Target, a bacterial DUF5615 domain-containing protein: MRVLLDENLPRRLKRFFNEGVEVITVSERGWKGLKNGELLRVAQIEFEVFITTDKGIPYQQNLSLYSIAIIILEAKSNRFEDLSPLLPKIEETLQSIKVGQLIRVSS

Starting antibody Fv, numbered sequentially along each chain: VH: QVQLVQSGAEVKKPGASVKVSCKASGYTFTDYVMHWVRQAPGQGLEWIGYILNNIGRTYYNQKFKNRVTMTRDTSTSTAYMELSRLRSEDTAVYYCARLYEHDPNSDDPESIWGQGTTLTVSS VL: DIQMTQSPSSLSASVGDRVTITCKASQSIIDDGYNYLNWYQQKPGKAPKLLIYAASSLASGVPSRFSGSGSGTDFTLTISPVQAEDFATYYCQQNFDLYDTFGAGTKLELK

In silico complex, binder last:
């Protein structure tokens, strides 16, 4: 399973995924600064899941047009210590998420 | 005050196992990764692996993967490293460490090391 | 695994000298302008101490006579002027991906 981490998420989050999950950042892939529509369009070719804190995506995008699943992290901030408590729920979500789904993960 | 306090020196025979403890204080243990690093006499630092204190997932240097087990007890803020099938080459000082990690949304670069635990493996 | 090649393995210097230690990564360890390269100082019988993070940023309490430079694969630690308390072993360390690695170390000895 290939997972894309949105820009502004800490790269150190990669350590917390199972070894069977290949995690790539938007920055590593060379897609920093792409708007959400263009980002999702290119990401769906290579990635099964996009992880972000951008709560605006379901209001900005017609998600039925994309073959990528989306996990929205609902935390106080993008600081690692505010995101790390969500990791067990992210892991559980990755096991069941389907193409085109959007799931919100909160503490 | 942030600190890591390790268990005392150990003397073992080849083929035995050792379990080293590392008690953390002064910070939220479950927010961090705990690394283990060893140093043989007169040698450099060798990274062994880490444990995610919140969920218990581990990543090991392939050299040790079949002989090392890292665990933690979140109720006591204590990390453990067990090394089995000991050899004389395992004679070293073993450190636990909270190593610095980059976070673009936080700006507090610190690296915290335990005092080290000396392991001697001799017949 | 990302290997870190550190040189020299040892060097001698006098107080007041300028000293340069190099570290080379087997692959690029930069992402989004950030170099995942740190420098540690270790004195005999003591645990390592963080000197420099992000290739060039001084850790808290580290004197300005220490400086780091380089990017991508090639990195340098400079000590100028060397002080009596600087005789120690220096390690580079990368934390770019899932596994960390240290250089073999450079022992700085009093001439």
């Amino acid at each position: 399973m290939r997972v894309l981490l949105d820009e502004n998420l800490p790269r150190r989050l990669k350590r917390f995924f199972n070894e069977g999950v290949e995690v790539i950042t938007v920055s590593e892939r060379g897609w920093k600064g792409l708007k959400n529509g263009e980002l999702l369009r290119v990401a769906q070719i290579e990635f099964e899941v996009f992880i972000t804190t951008d709560k605006g995506i379901p209001y900005q995008q017609n998600l039925s047009l994309y073959s990528i699943a989306i996990i929205i992290l609902e935390a106080k901030s993008n600081r690692f210590e505010d995101l790390s408590p969500l990791l067990p729920k992210i892991e559980e979500t990755l096991q069941s998420i389907k193409v085109g789904q959007l799931i919100r993960v909160s503490s | 005050q942030v600190q890591l306090v390790q268990s005392g020196a150990e003397v073992k025979k080849p083929g035995a196992s050792v379990k080293v403890s590392c008690k953390a204080s002064g910070y939220t243990f479950t927010d961090y990764v705990m690394h283990w690093v060893r140093q043989a006499p007169g040698q450099g630092l060798e990274w062994i692996g880490y444990i995610l204190n919140n969920i218990g997932r581990t990543y090991y240097n392939q050299k040790f993967k079949n002989r090392v087990t890292m665990t933690r007890d979140t109720s006591t803020s204590t990390a453990y490293m067990e090394l089995s099938r000991l050899r004389s080459e395992d004679t070293a000082v073993y450190y636990c460490a909270r190593l610095y990690e980059h976070d673009p949304n936080s700006d507090d670069p610190e690296s915290i090391w335990g005092q080290g635990t000396t392991l001697t493996v001799s017949s | 695994d990302i290997q870190m090649t550190q040189s020299p393995s040892s060097l001698s210097a006098s107080v007041g000298d300028r000293v340069t230690i190099t570290c080379k990564a087997s692959q690029s360890i930069i992402d989004d302008g950030y170099n995942y390269l740190n420098w540690y100082q270790q004195k005999p019988g003591k645990a390592p101490k963080l000197l420099i993070y992000a290739a060039s940023s001084l850790a808290s309490g580290v004197p300005s006579r220490f400086s780091g430079s380089g990017s991508g694969t090639d990195f340098t630690l400079t000590i100028s002027p060397v002080q009596a308390e600087d005789f120690a072993t220096y390690y580079c360390q990368q934390n770019f991906d899932l596994y960390d690695t240290f250089g073999a170390g450079t022992k700085l000895e009093l001439k």

All structures and outcomes were computed rather than measured, with effects on binding predicted from modelled interfaces.

## Trial 1

Changing heavy aspartate 103 to asparagine, light tyrosine 36 to tryptophan and light leucine 98 to glutamate gave a predicted loss against the starting design, which remained the incumbent. Heavy Asn103 replaced a like-charge encounter with target Glu81 by a hydrogen bond, and light Trp36 still lay against target Arg11. However, light Glu98 lost the contact with target Lys14 and the backbone hydrogen bond to Arg15, and the binder shifted, which may have outweighed the charge relief.

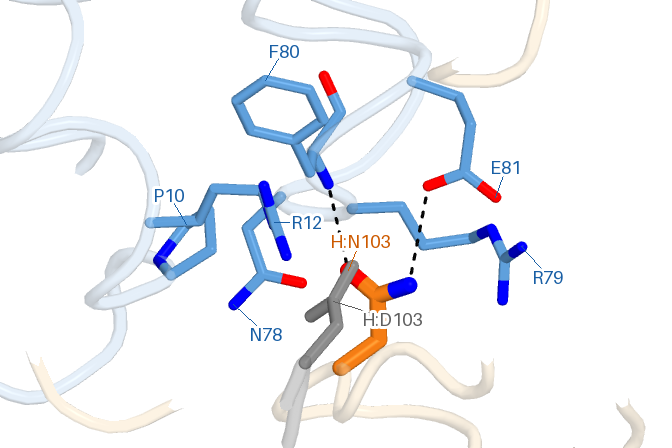
Heavy aspartate 103 (gray) to asparagine (orange), with target residues including Arg79, Phe80 and Glu81 in blue. Here and below, any dashes link polar atoms that lie close in one sampled model; the text counts only contacts that most of the models share.

## Trial 2

Substituting heavy isoleucine 55 to leucine and light aspartate 97 to tryptophan made predicted affinity far lower. Heavy Ile55 had rested on target Pro88, and light Asp97 had formed salt bridges with target Arg11 and Lys14. The variant could not be placed reliably, so no new contacts were available to explain the loss.

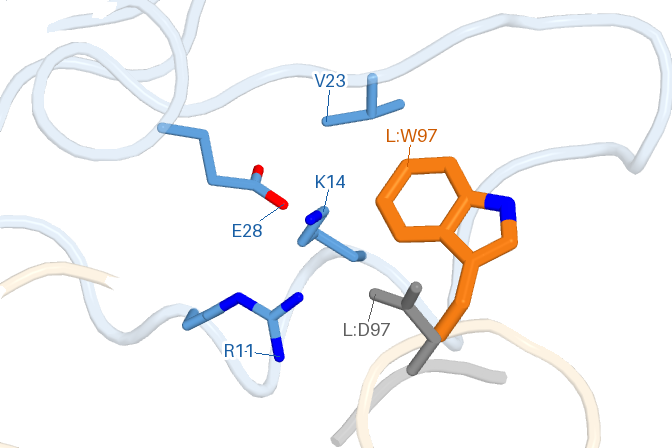
Light aspartate 97 to tryptophan, near target Arg11, Lys14 and Glu28.

## Trial 3

Light aspartate 97 to asparagine left predicted affinity essentially unchanged and was not retained. The amide gave up the salt bridges with target Arg11 and Lys14 and only grazed Arg15. It also removed a negative charge near target Glu28, so lost attraction and relieved repulsion may have cancelled.

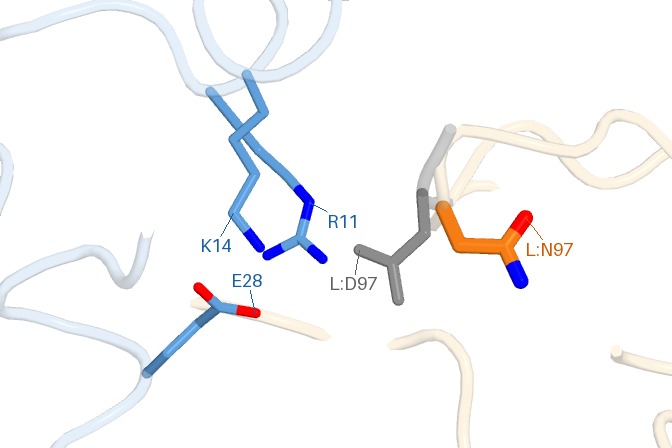
Light aspartate 97 to asparagine, with target Arg11, Lys14 and Glu28.

## Trial 4

With heavy aspartate 31 to serine and light asparagine 95 to aspartate, the modelled interface improved, and both entered the incumbent. Heavy Asp31 had only skimmed the target, whereas Ser31 packed against target Glu81 and hydrogen-bonded to its backbone. Light residue 95 remained marginal, brushing target Arg12 instead of Arg15, although its new charge may have suited these basic residues. Neither contribution was isolated.

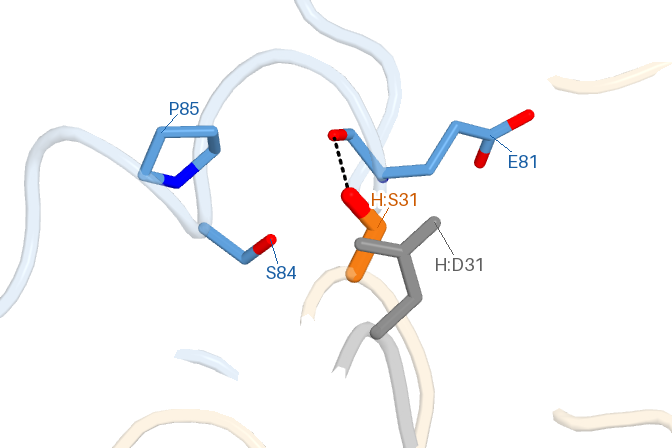
Heavy aspartate 31 to serine, beside target Glu81, Ser84 and Pro85.

## Trial 5

Heavy aspartate 103 to arginine, light aspartate 31 to glutamate and light leucine 98 to tyrosine together produced a large predicted loss. In the incumbent, heavy Asp103 bonded to the backbone of target Phe80, light Asp31 engaged target Arg11 and Ser27, and light Leu98 lay against target Arg15. No dependable binding geometry emerged for the variant, leaving the cause unresolved.

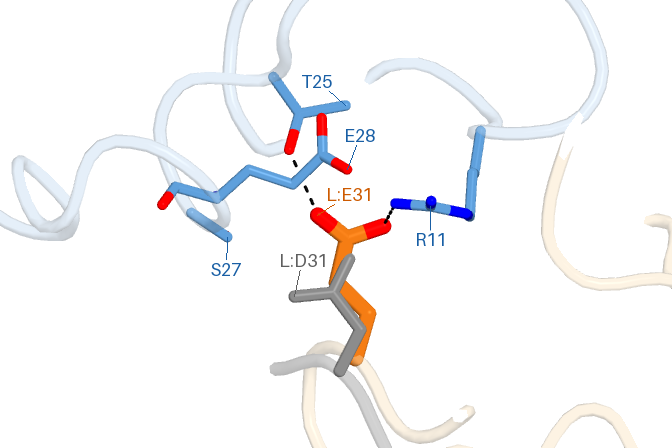
Light aspartate 31 to glutamate, near target Arg11, Ser27 and Glu28.

## Trial 6

The combination of heavy arginine 57 to tyrosine and heavy glutamate 101 to tyrosine was computed to be unfavorable. Heavy Arg57 had hydrogen-bonded to the target backbone from Arg15 to Phe17 and paired with target Glu91, while heavy Glu101 had paired with target Arg12 and Arg15. In a shifted pose, the tyrosines offered only packing, which probably did not repay the lost polar interactions.

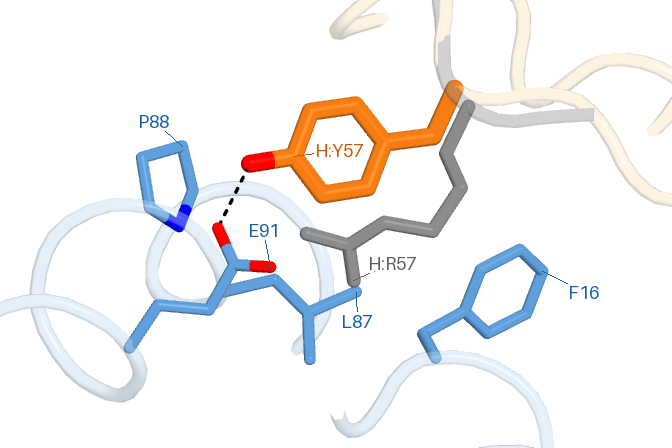
Heavy arginine 57 to tyrosine, with the old binder laid onto the new pose, near target Phe16, Leu87, Pro88 and Glu91.

## Trial 7

A variant carrying heavy arginine 57 to leucine and heavy proline 104 to isoleucine was predicted to bind more weakly. Heavy Leu57 touched target Phe16 and Leu87 but could not supply arginine's hydrogen bonds or salt bridge. The binder moved, and heavy residue 104 exchanged target Asn8 for Arg12 and Phe80. Nonpolar contact again appeared to be an inadequate replacement.

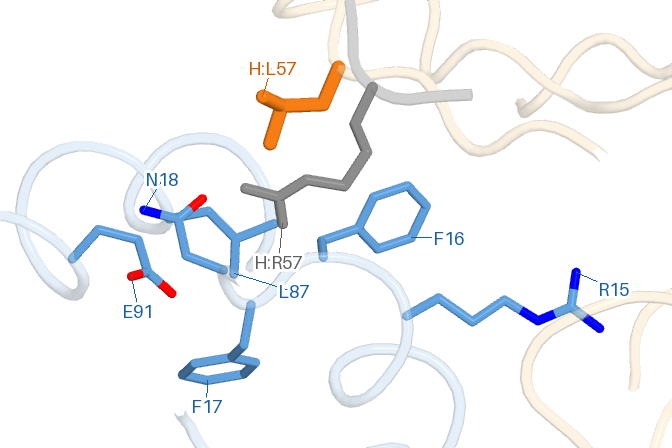
Heavy arginine 57 to leucine, with target Phe16, Leu87 and Glu91.

## Trial 8

After heavy asparagine 105 to phenylalanine, light aspartate 95 to asparagine and light phenylalanine 96 to tyrosine, the modelled interface deteriorated sharply. Heavy Phe105 lay against target Asn8, Asn78 and Arg79 but lacked asparagine's hydrogen bonds to the target backbone. Light Tyr96 added a hydrogen bond to target Glu28, and light Asn95 stayed peripheral. The pose also changed, removing the packing of heavy Ser31 and Tyr32 against target Glu81, so several effects may have combined.

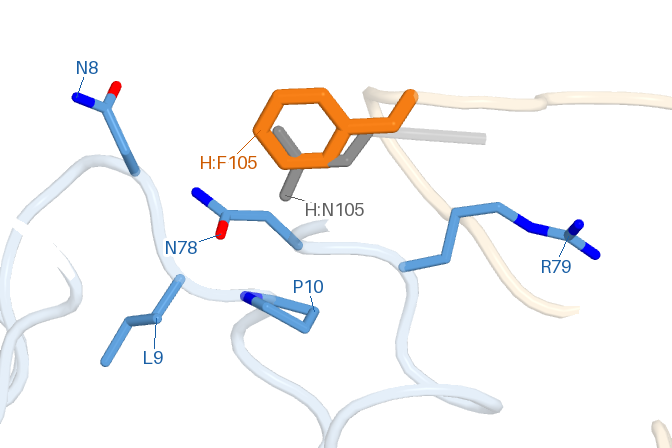
Heavy asparagine 105 to phenylalanine, among target Asn8, Asn78 and Arg79.

## Trial 9

Pairing heavy asparagine 105 to tyrosine with light aspartate 95 to asparagine lowered predicted affinity. Heavy Tyr105 kept the hydrogen bond to the backbone of target Asn8 and bonded through its own backbone to target Arg79, but lost the bond to target Asn78. Light Asn95 made little contact, though removing an acid near the target's arginines may have contributed.

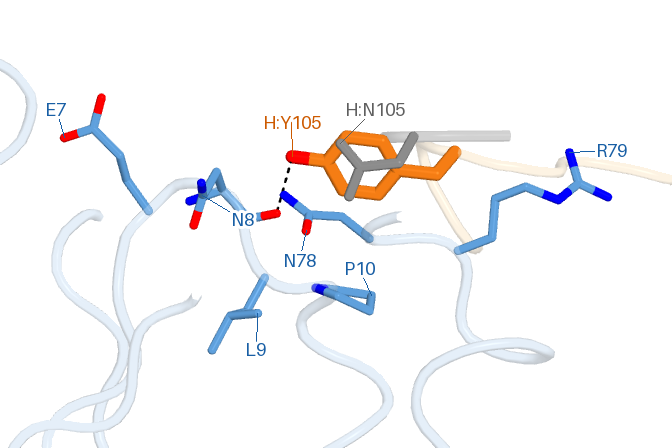
Heavy asparagine 105 to tyrosine, near target Asn8, Asn78 and Arg79.

## Trial 10

Heavy valine 33 to leucine, heavy serine 106 to proline and light aspartate 31 to glutamate resulted in a predicted loss. Heavy Leu33 still met target Phe80, light Glu31 kept the salt bridge with target Arg11, and heavy Pro106 gave up only a faint contact with target Arg79. These local changes explained little, but heavy Arg57 also lost hydrogen bonds to the target backbone, a possible indirect cost.

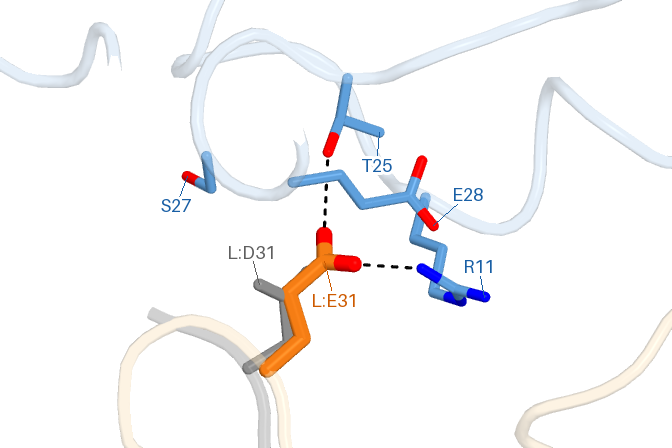
Light aspartate 31 to glutamate, with target Arg11, Thr25 and Ser27.

## Trial 11

Changing heavy arginine 57 to aspartate and heavy proline 104 to tyrosine was computed to be strongly unfavorable. The variant's position on the target was too uncertain to assign contacts. An acid in place of the arginine that had paired with target Glu91 would plausibly be repelled, although replacing heavy Pro104, which had touched target Asn8, could also have mattered.

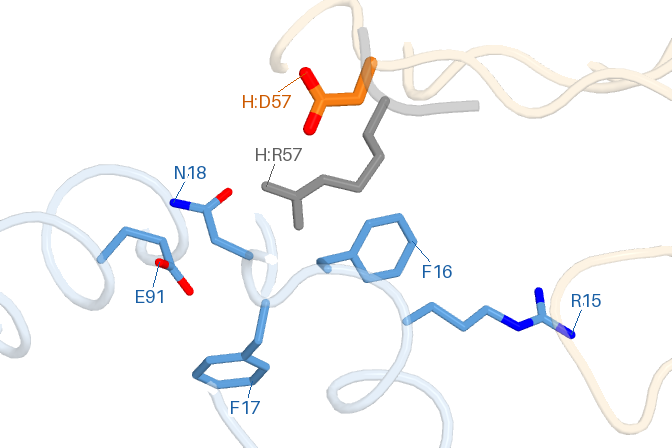
Heavy arginine 57 to aspartate, near target Phe16, Asn18 and Glu91.

## Trial 12

With heavy arginine 57 to glutamine and heavy serine 106 to tyrosine, the antibody was predicted to bind more weakly. Heavy Gln57 preserved the packing and backbone hydrogen bond at target Phe16 but lost the other interactions, including the salt bridge with target Glu91. Closer contact between heavy Tyr106 and target Arg79 apparently did not compensate.

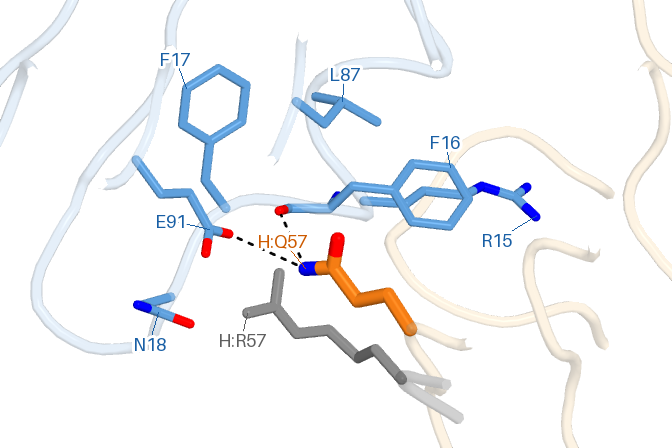
Heavy arginine 57 to glutamine, beside target Phe16, Asn18 and Glu91.

## Trial 13

Heavy asparagine 105 to tyrosine, made alone, gave a predicted loss. The ring added packing against target Asn8 and kept the hydrogen bond to its backbone, but the bond to the backbone of target Asn78 disappeared. In this incumbent, that bond may have been worth more than the extra surface.

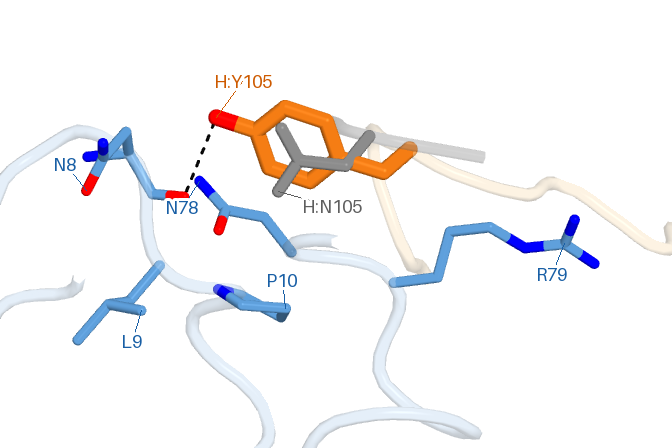
Heavy asparagine 105 to tyrosine, with target Asn8, Asn78 and Arg79.

## Trial 14

Light alanine 55 to glycine was computed to be neutral, and the incumbent stood. Neither residue made steady contact with the target from this CDR-L2 position, consistent with the methyl group mattering little.

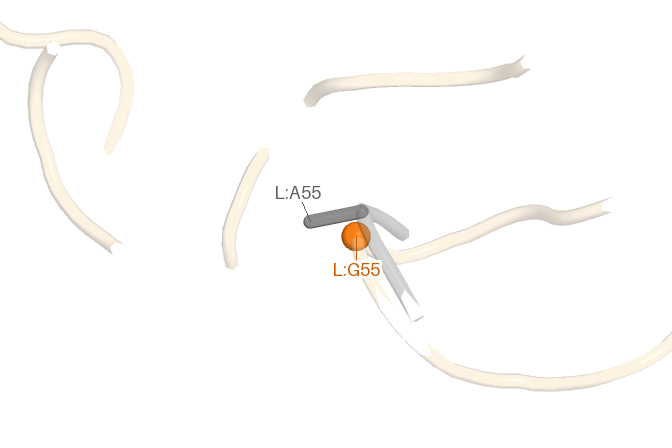
Light alanine 55 to glycine, with no target residue close enough to draw.

## Trial 15

Combining heavy serine 31 to aspartate, heavy asparagine 53 to proline and heavy asparagine 105 to tyrosine yielded a predicted gain, and all were carried forward. Heavy Tyr105 now also reached target Pro10 and bonded through its backbone to target Arg79. Heavy residue 31 traded its contacts with target Glu81 for a backbone hydrogen bond to target Ser84.

Heavy Pro53, like the asparagine before it, made no steady target contact, but neighboring heavy Leu52 and Ile55 gained packing against target Leu87. Since the tyrosine alone had been unfavorable, the proline may have helped by shaping CDR-H2, although no variant isolated it.

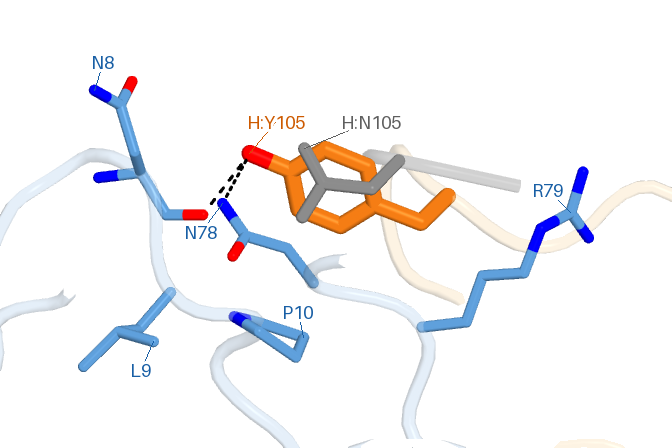
Heavy asparagine 105 to tyrosine, among target Asn8, Pro10, Asn78 and Arg79.

## Trial 16

Heavy tyrosine 32 to arginine and heavy asparagine 54 to tyrosine caused the modelled interface to deteriorate. Heavy Arg32 turned a faint contact with target Glu81 into a salt bridge but brought positive charge near target Arg12. Heavy Tyr54 rested on target Pro85, giving up the hydrogen bond to the target's Ser84 backbone and contact with Pro88. Either exchange could have been costly.

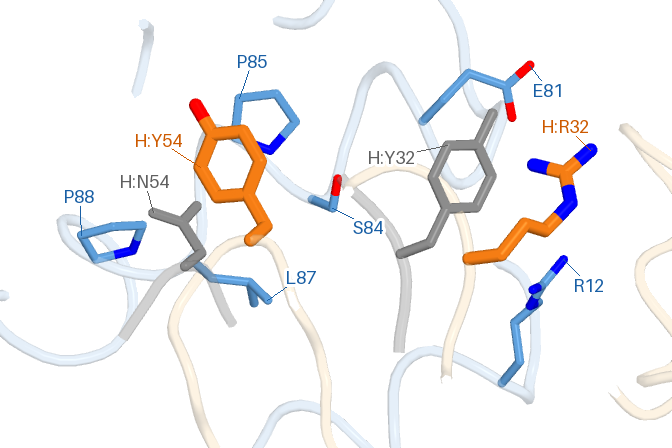
Heavy asparagine 54 to tyrosine and tyrosine 32 to arginine, near target Arg12, Glu81, Ser84 and Pro85.

## Trial 17

With light tyrosine 99 to proline, the antibody was predicted to bind more tightly, and the substitution was kept. Neither residue touched the target steadily, so direct contacts did not explain the gain. Heavy Val33 and Tyr50 moved their packing from target Arg15 to Phe16, suggesting that a more constrained CDR-L3 may have adjusted the fit of the heavy chain.

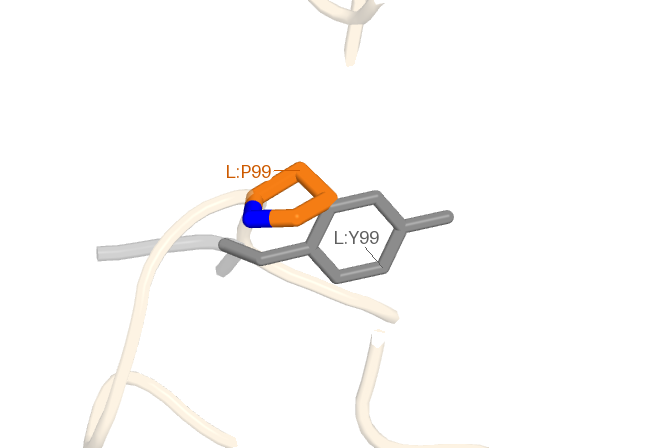
Light tyrosine 99 to proline, with no target residue near enough to show.

## The final design and what the predictions favor

The best design overall came from trial 17: VH: QVQLVQSGAEVKKPGASVKVSCKASGYTFTDYVMHWVRQAPGQGLEWIGYILPNIGRTYYNQKFKNRVTMTRDTSTSTAYMELSRLRSEDTAVYYCARLYEHDPYSDDPESIWGQGTTLTVSS VL: DIQMTQSPSSLSASVGDRVTITCKASQSIIDDGYNYLNWYQQKPGKAPKLLIYAASSLASGVPSRFSGSGSGTDFTLTISPVQAEDFATYYCQQDFDLPDTFGAGTKLELK

Its predicted affinity was far higher than that of the starting design, and its interface was modelled with confidence. It differed by heavy Pro53 and Tyr105 and light Asp95 and Pro99, since heavy position 31 had returned to aspartate.

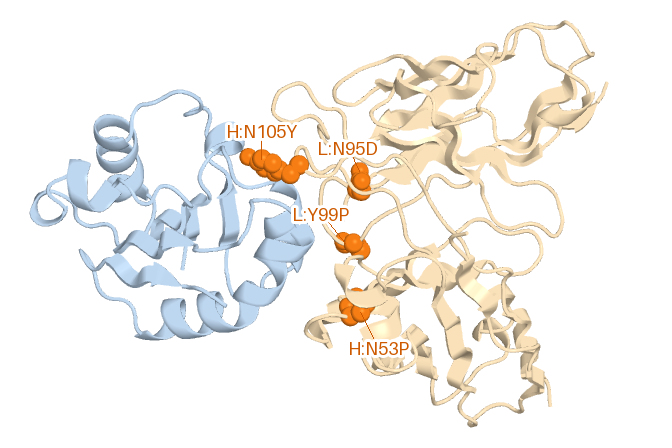
The final complex, with the target pale blue, the binder pale orange and side chains that differ from the start as orange spheres.

The predictions favored acidic side chains facing the target's basic residues. Heavy Glu101 and Asp103 and light Asp100 paired with target Arg12 or Arg15, and light Asp32 with target Lys32. Light Tyr36, Phe96 and Leu98 added packing against target Arg11 or Arg15. Light Asp97 also paired with target Arg11, although asparagine had been tolerated there.

Target Phe16, Phe80, Leu87 and Pro88 were matched by nonpolar or aromatic side chains at heavy 33, 50, 52 and 55. Beside them, the predictions favored arginine at heavy 57, able to reach both the target backbone and Glu91. Every variant replacing it fared worse, though each carried another substitution. Heavy 105 suited a side chain that could hydrogen-bond to the backbone of target Asn8, with tyrosine favored only alongside heavy Asp31 and Pro53. Away from direct contact, proline was favorable at light 99 and possibly at heavy 53.

The predictions argued against trading salt bridges and hydrogen bonds for bulk alone, particularly at heavy 54, 57 and 101. Charge reversal at heavy 57 or 103, phenylalanine at heavy 105 and tryptophan at light 97 all appeared in combinations with large predicted losses, although their individual costs were not separated.